# Designing a minibinder for a HEAT repeat protein

The target is a HEAT repeat domain-containing protein from Streptomycetaceae, possibly a single domain of it.

Target sequence: MEYLDLMQYEYRKFPIPMHSIGWLGSKFGLQGSEERDLTVRDVRRLRDASWRLGSVTLGVHECDFCPPGSRFEGNGEYRYYCRSGKVYAAPMMILHYVERHNYHPPVEFLKGMDEIGQLEWDWRAERLLEVLLDASEDIDFRCEAVIDLVNWKDPRVLNALMRSVEDEELVDIAGDEIGRSLGAFMSCGLVGNLSEGPLPEIVKFGIDQTFSQ

The 93-residue starting binder: SLSIEELVEIGASIADRMKNGPTEPSPLPPGELKILGYLLAKELLAIVDDLTEEEKEESARNLRIVAEEMMESPPFEKLGKRILDKVEEIEAA

Backbone model:
């Protein structure tokens, strides 16, 4: 998949509108901003914000800029939720493009990374919560909501994640993602050690992945 | 969007990676690879009426390998069982 930077991103009609960043290829080239070079701090912040895949895709995308046979490839995305209300979707290859091909993301996106962090409860959180708690919703979107709701370190999210543990189908399919999201709440001190409690083993596995790196 | 041919090839790739481990360079942790098996099975079943018998047989064979590896890999046994159920639906269609 290849998109122009900052265009509206509508992958699988996910209920949160997003803008494309870093979906590069030979059709549009490296793209990006010429306004300034990336600093070491910019790259570190991008790496820190790119800590968890939001979507895993069936198709694999290879880097068009590497020598043939290099096999640098990806099939996932990161999602970046900004305080401004903007959301960006980037390929898992975004760090490869920055570090190996000198990709300079648009300044708008870099300013948005300064806004990643403490979010106030808003319509995005409400919509994701509705998706997660709706058993008739597409299971893939419910899994994405499990992942993305972690952007709000809020008791409502923690409560919804704990209720999700009782959904057998969701746990079978995405229990490790539920566990990783609960682990995020544990690591910031909002809940005690859930690994010693009566959670499904797949959920405990996800918690353990959060703490084992 | 992915073609039927691409979906069948993805099934072979996932099965190979589960049996033989990643080649260079490895992009995904094992948990993400397991969910790809489920997503593929779901997609193929949704379009099962458009598959040839050969495509059904090849996809089912590859996804069965995936499901069986997962059923032997705690804690993913139930996810593996759900994949196997979809494989059986593909075979029966």
């Amino acid at each position: 998949m290849e998109y122009l930077d900052l265009m509206q991103y509508e992958y699988r009609k996910f209920p949160i509108p997003m803008h494309s960043i870093g979906w590069l290829g030979s059709k549009f080239g490296l793209q990006g901003s010429e306004e300034r070079d990336l600093t070491v701090r910019d790259v570190r912040r991008l790496r820190d914000a790119s800590w968890r895949l939001g979507s895993v895709t069936l198709g694999v995308h290879e880097c068009d800029f590497c020598p043939p046979g290099s096999r640098f490839e990806g099939n996932g995305e990161y999602r970046y939720y900004c305080r401004s209300g903007k959301v960006y979707a980037a390929p898992m290859m975004i760090l490869h493009y920055v570090e190996r091909h000198n990709y300079h993301p648009p300044v708008e996106f870099l300013k948005g990374m300064d806004e990643i962090g403490q979010l106030e409860w808003d319509w995005r959180a409400e919509r994701l919560l509705e998706v997660l708690l709706d058993a008739s919703e597409d299971i893939d979107f419910r899994c994405e909501a499990v992942i993305d709701l972690v952007n709000w370190k809020d008791p409502r999210v923690l409560n919804a994640l704990m209720r999700s543990v009782e959904d057998e189908e969701l746990v079978d399919i995405a229990g490790d993602e539920i566990g990783r999201s609960l682990g995020a709440f544990m690591s910031c001190g909002l809940v005690g050690n859930l690994s010693e409690g009566p959670l499904p083993e797949i959920v405990k596995f996800g918690i353990d992945q959060t703490f084992s790196q | 969007s992915l073609s039927i041919e691409e979906l069948v090839e993805i099934g072979a790739s996932i099965a190979d990676r589960m049996k033989n481990g990643p080649t260079e360079p490895s992009p995904l942790p094992p948990g993400e690879l397991k969910i790809l098996g489920y997503l593929l099975a779901k997609e193929l079943l949704a379009i099962v009426d458009d598959l040839t018998e050969e495509e059904k047989e090849e996809s089912a064979r590859n996804l069965r390998i995936v499901a069986e590896e997962m059923m032997e890999s705690p804690p993913f046994e139930k996810l593996g069982k759900r994949i196997l159920d979809k494989v059986e639906e593909i075979e029966a269609a």

The target's site combines loop residues, including V56, L58 and N75, with a helical surface where hydrophobic I173, I202 and F205 lie among acidic D140, D172, D176 and E177.

All structures and outcomes here are computed predictions about the interface, not measurements. Each variant carries substitutions in the binder and is compared with the baseline, the best design so far.

## 1. Positions 34 and 35

Problem: Are K to G at position 34 and I to Y at position 35 likely to harm binding?

Solution: No, they are predicted to help. Both lie in helix 2. I35 only grazes target I173, whereas the larger Y35 packs against target V56 and I173. Position 34 makes no steady contact either way. The aromatic ring plausibly fills the interface better, though neither substitution is tested alone. Both carry forward into the new baseline.

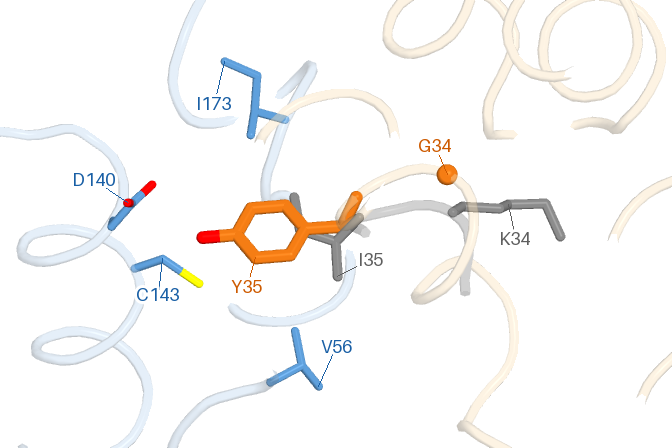
I to Y at position 35 and K to G at position 34 near target V56 and I173, with old side chains gray, new ones orange and target residues blue. The close-ups each come from a single predicted structure, whose polar contacts are dashed; the text counts only contacts that most of the models share.

## 2. Positions 22, 23 and 39

Problem: Do P to D at position 22, T to S at position 23 and L to Q at position 39 strengthen binding?

Solution: No, predicted binding matches the baseline, which stays. In helix 2, Q39 turns slight contacts into packing on target L58 and a hydrogen bond to the target's V56 backbone. Loop residue 23 loses its hydrogen bond to target R71, and position 22 remains uninvolved. Gains and losses may cancel.

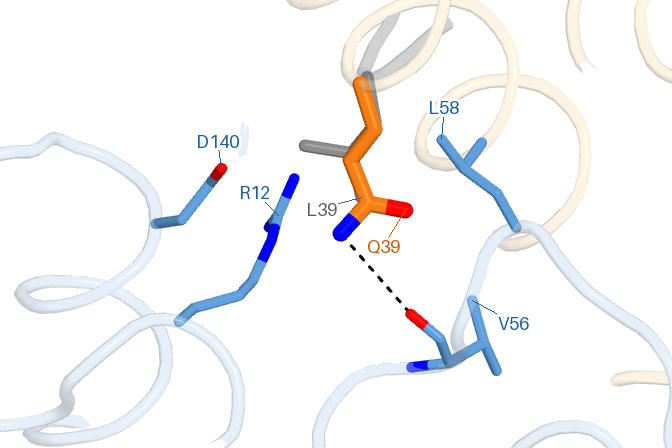
L to Q at position 39, with target V56, L58 and D140.

## 3. Positions 24 and 82

Problem: In which direction do E to Y at position 24 and R to M at position 82 push binding?

Solution: Downward, in the prediction. R82, in helix 4, packs on target E169, D172 and I173 and forms a salt bridge with D172. Uncharged M82 keeps only I173. Loop residue Y24 gains packing on target E73, apparently too little to compensate.

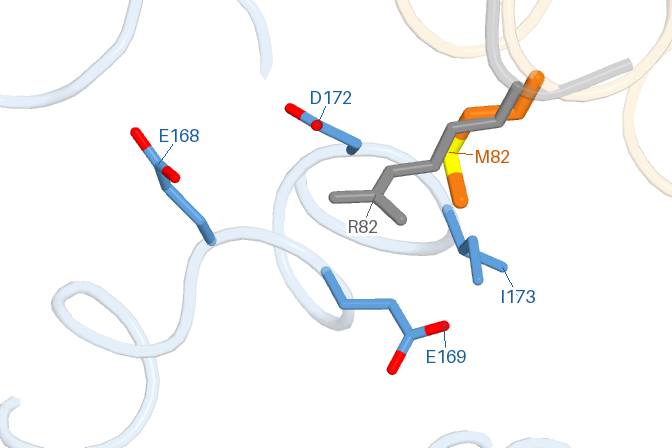
R to M at position 82, with target E169, D172 and I173.

## 4. Positions 23 and 76

Problem: After T to F at position 23 and F to E at position 76, how does binding compare with the baseline?

Solution: It is predicted to be far worse. Loop residue F76 rests on target D176, I202 and F205, while E76 merely brushes I202. A carboxylate is a poor match for hydrophobic residues bordered by an acid. F23 also loses the hydrogen bond to target R71, but variant 2 tolerates that loss, pointing to position 76.

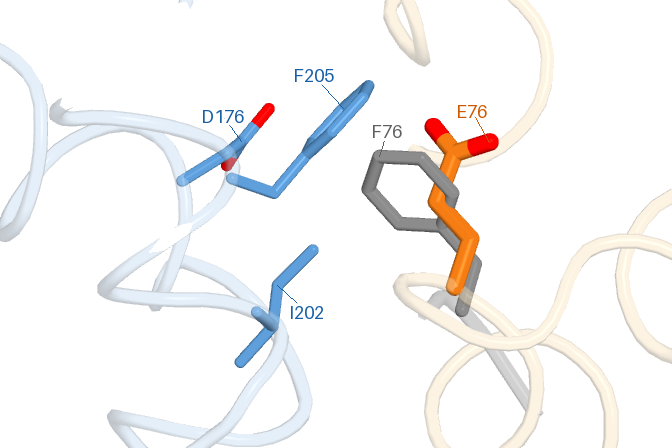
F to E at position 76, with target D176, I202 and F205.

## 5. Positions 36 and 82

Problem: Are L to F at position 36 and R to V at position 82 likely to harm binding?

Solution: Yes, harm is predicted. In helix 2, F36 keeps target V56 but trades L58 for N75. Short, neutral V82 loses the salt bridge to target D172 and scarcely reaches I173. Either substitution could contribute.

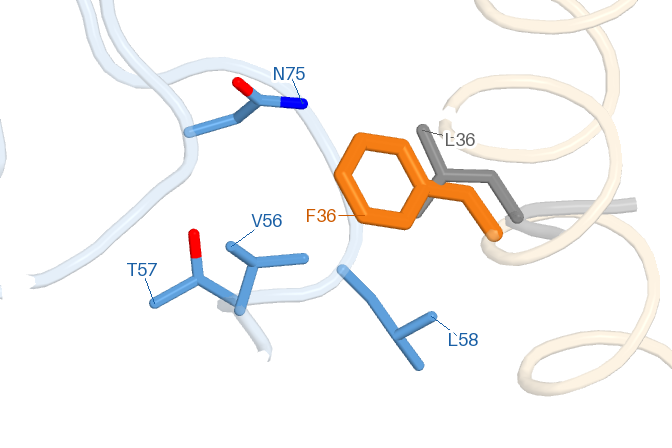
L to F at position 36, with target V56, L58 and N75.

## 6. Positions 24 and 36

Problem: Do E to W at position 24 and L to V at position 36 strengthen binding?

Solution: No, modelled binding stays level. V36 preserves leucine's packing on target V56 and L58, so a smaller hydrophobic side chain seems sufficient. W24, like the glutamate before it, only skims the target.

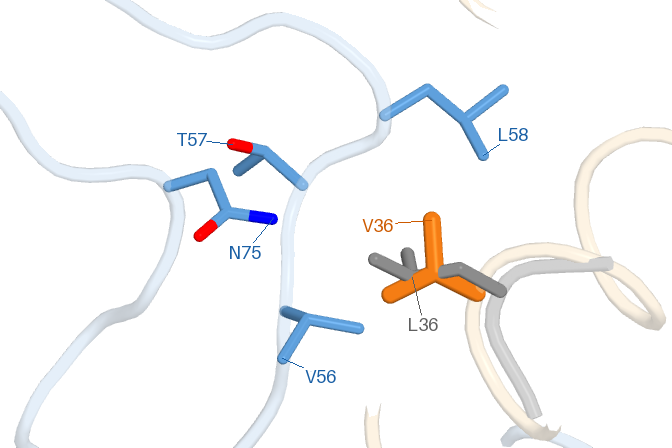
L to V at position 36, with target V56 and L58.

## 7. Positions 25, 36 and 78

Problem: Which way do P to E at position 25, L to Q at position 36 and K to R at position 78 push binding?

Solution: Neither way; predicted binding holds steady. In helix 4, K78 packs on target D172, while R78 forms salt bridges with both D172 and E168. This may offset two losses: loop residue 25 leaves target R71 and F72, and Q36 releases target L58.

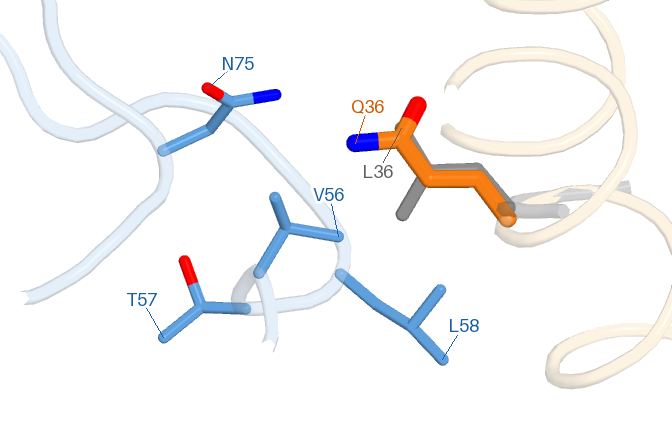
L to Q at position 36, with target V56 and L58.

## 8. Positions 78 and 82

Problem: After K to V at position 78 and R to K at position 82, how does binding compare with the baseline?

Solution: It is predicted to be much weaker. Both residues still touch target D172, but V78 has no charge, and K82 loses arginine's salt bridge and its packing on target E169 and I173. Weakening both basic positions beside this acidic patch probably explains the large drop.

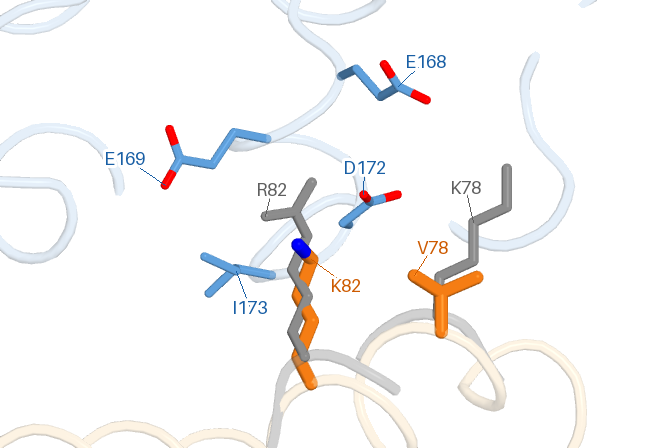
R to K at position 82 and K to V at position 78, with target E169, D172 and I173.

## 9. Positions 23, 39 and 78

Problem: Are T to W at position 23, L to F at position 39 and K to H at position 78 likely to harm binding?

Solution: Yes, they are expected to. F39 gains packing on target D140 and I173, while binder R82 loses I173. W23 drops the hydrogen bond to target R71. H78 still touches target D172 but is mostly uncharged. The contacts do not single out a cause.

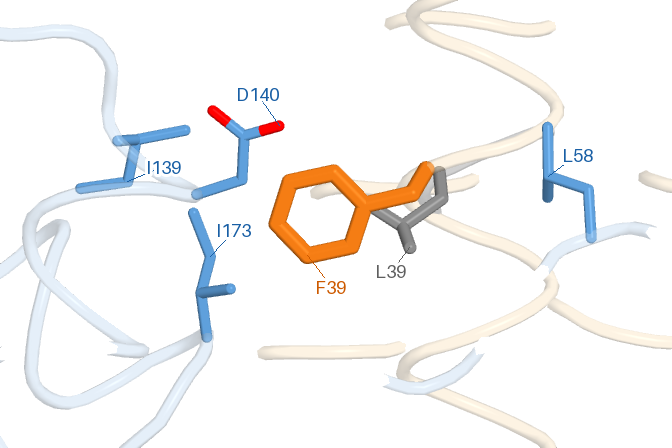
L to F at position 39, with target L58, D140 and I173.

## 10. Positions 2, 36 and 82

Problem: Do L to S at position 2, L to Q at position 36 and R to K at position 82 strengthen binding?

Solution: No, predicted binding weakens. Positions 2 and 36 both release target L58, and Q36 also leaves V56, hydrogen bonding to target N75 instead. K82 retains the salt bridge to target D172 but loses E169. Reduced hydrophobic packing and the missing arginine may both matter.

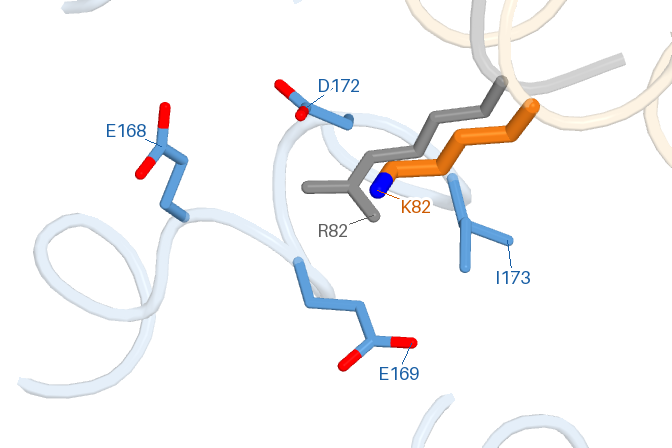
R to K at position 82, with target E169, D172 and I173.

## 11. Positions 30 and 36

Problem: In which direction do P to H at position 30 and L to R at position 36 push binding?

Solution: In the model, it stays put. Loop residue 30 loses its packing on target F205 and Q209. R36 exchanges packing on target V56 and L58 for hydrogen bonds to N75 and the T57 backbone. Polar contacts can apparently stand in for hydrophobic ones here.

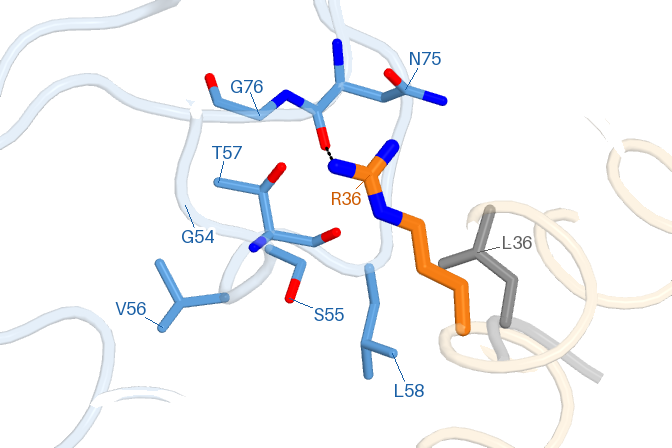
L to R at position 36, with target V56, T57, L58 and N75.

## 12. Positions 7 and 28

Problem: After L to Y at position 7 and L to S at position 28, how does binding compare with the baseline?

Solution: It is predicted to be comparable. Y7, in helix 1, packs more fully on target L58, but binder L2 loses that contact. Loop residue L28 only grazes target L53, V56 and N75, so serine has little to give up.

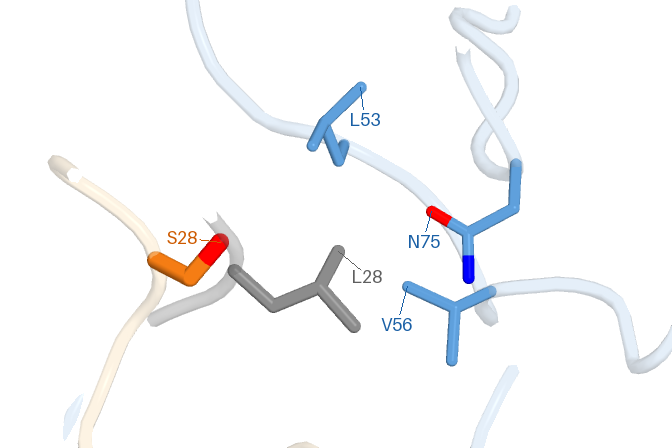
L to S at position 28, with target L53, V56 and N75.

## 13. Positions 25, 28 and 76

Problem: Are P to Q at position 25, L to N at position 28 and F to R at position 76 likely to harm binding?

Solution: Yes, severely, by prediction. Q25 swaps packing on target R71 and F72 for a backbone hydrogen bond to E73, and N28 hydrogen bonds to target N75. R76 forms a salt bridge with target D176 and keeps I202, but loses F205. Large drops accompany either charge at position 76, suggesting that its hydrophobic ring matters.

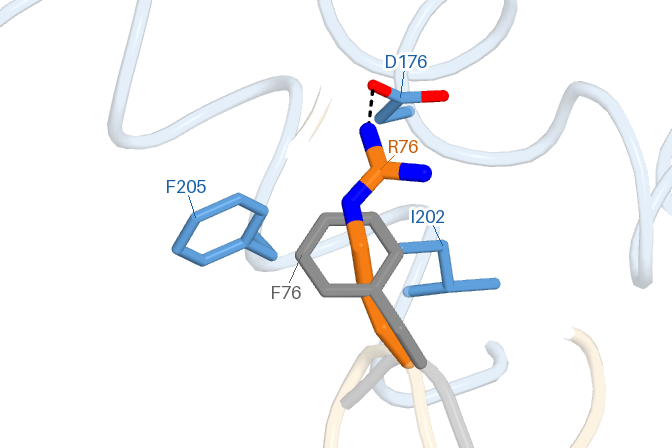
F to R at position 76, with target D176, I202 and F205.

## 14. Positions 30 and 38

Problem: Do P to N at position 30 and Y to W at position 38 strengthen binding?

Solution: No, computed binding is about the same, although the pose shifts. Position 30 exchanges target F205 and Q209 for a backbone hydrogen bond to N75. In helix 2, W38 packs on target I173 as tyrosine does, so either aromatic seems to serve.

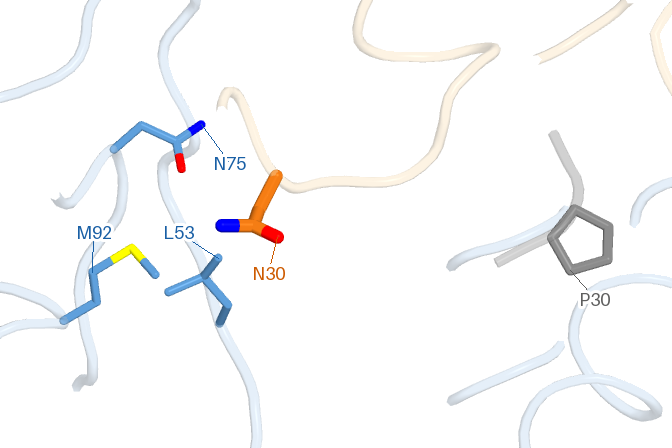
P to N at position 30, with target L53, N75 and M92 and the old binder laid onto the new pose.

## 15. Positions 22, 32 and 79

Problem: Which way do P to D at position 22, E to H at position 32 and L to M at position 79 push binding?

Solution: Upward, in the prediction. Loop residue E32 forms a salt bridge with target R180 but sits near the like charges of D176 and E177. H32 gives up that bridge, packs on target V56 and E177, and hydrogen bonds to the L53 backbone and, through its own backbone, to D176 and E177. D22 and M79 touch the target only lightly. Relieved repulsion is a plausible cause, though the pose shifts and no substitution is isolated. All three carry forward.

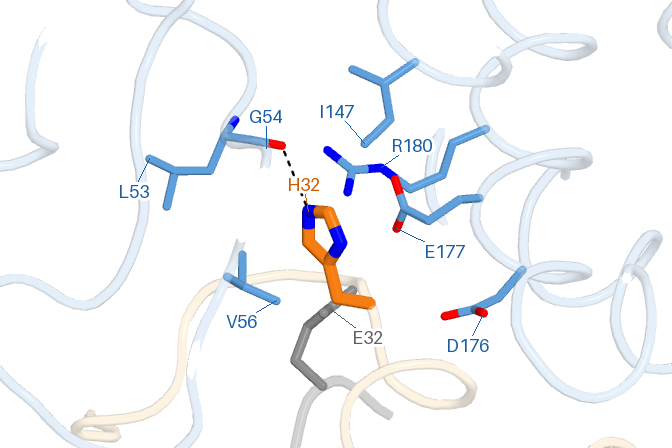
E to H at position 32, with target L53, V56, D176, E177 and R180.

## What the target wants

Variant 15 is the overall best, predicted to bind far better than the start. It carries binder D22, H32, G34, Y35 and M79.

Final sequence: SLSIEELVEIGASIADRMKNGDTEPSPLPPGHLGYLGYLLAKELLAIVDDLTEEEKEESARNLRIVAEEMMESPPFEKMGKRILDKVEEIEAA

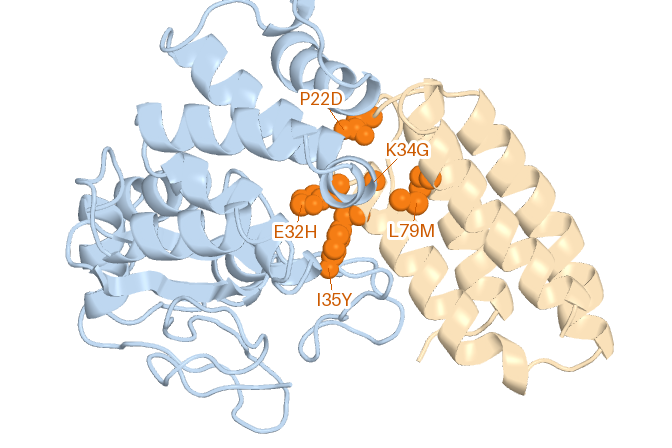
The final complex, with the target pale blue, the binder pale orange and side chains that differ from the start as orange spheres.

The predictions favor aromatics at binder positions 35, 38 and 76: Y35 packs on target V56 and C143 and hydrogen bonds to D140, Y38 covers target I139 and I173, and F76 joins P75 on target I202 and F205. Hydrophobic binder residues surround target L58, though position 36 tolerates several chemistries.

Near target D176 and E177, the predictions favor histidine at binder position 32, with the backbone of residues 32 to 34 supplying hydrogen bonds. Near target D172, they favor lysine or arginine at 78 and arginine at 82. Every variant replacing R82 fares worse, although always with other substitutions, and R82 is not among the final pose's main contacts.

The changes to avoid, on these predictions, are a charge at position 76, an acid at 32, and loss of the basic side chains in helix 4.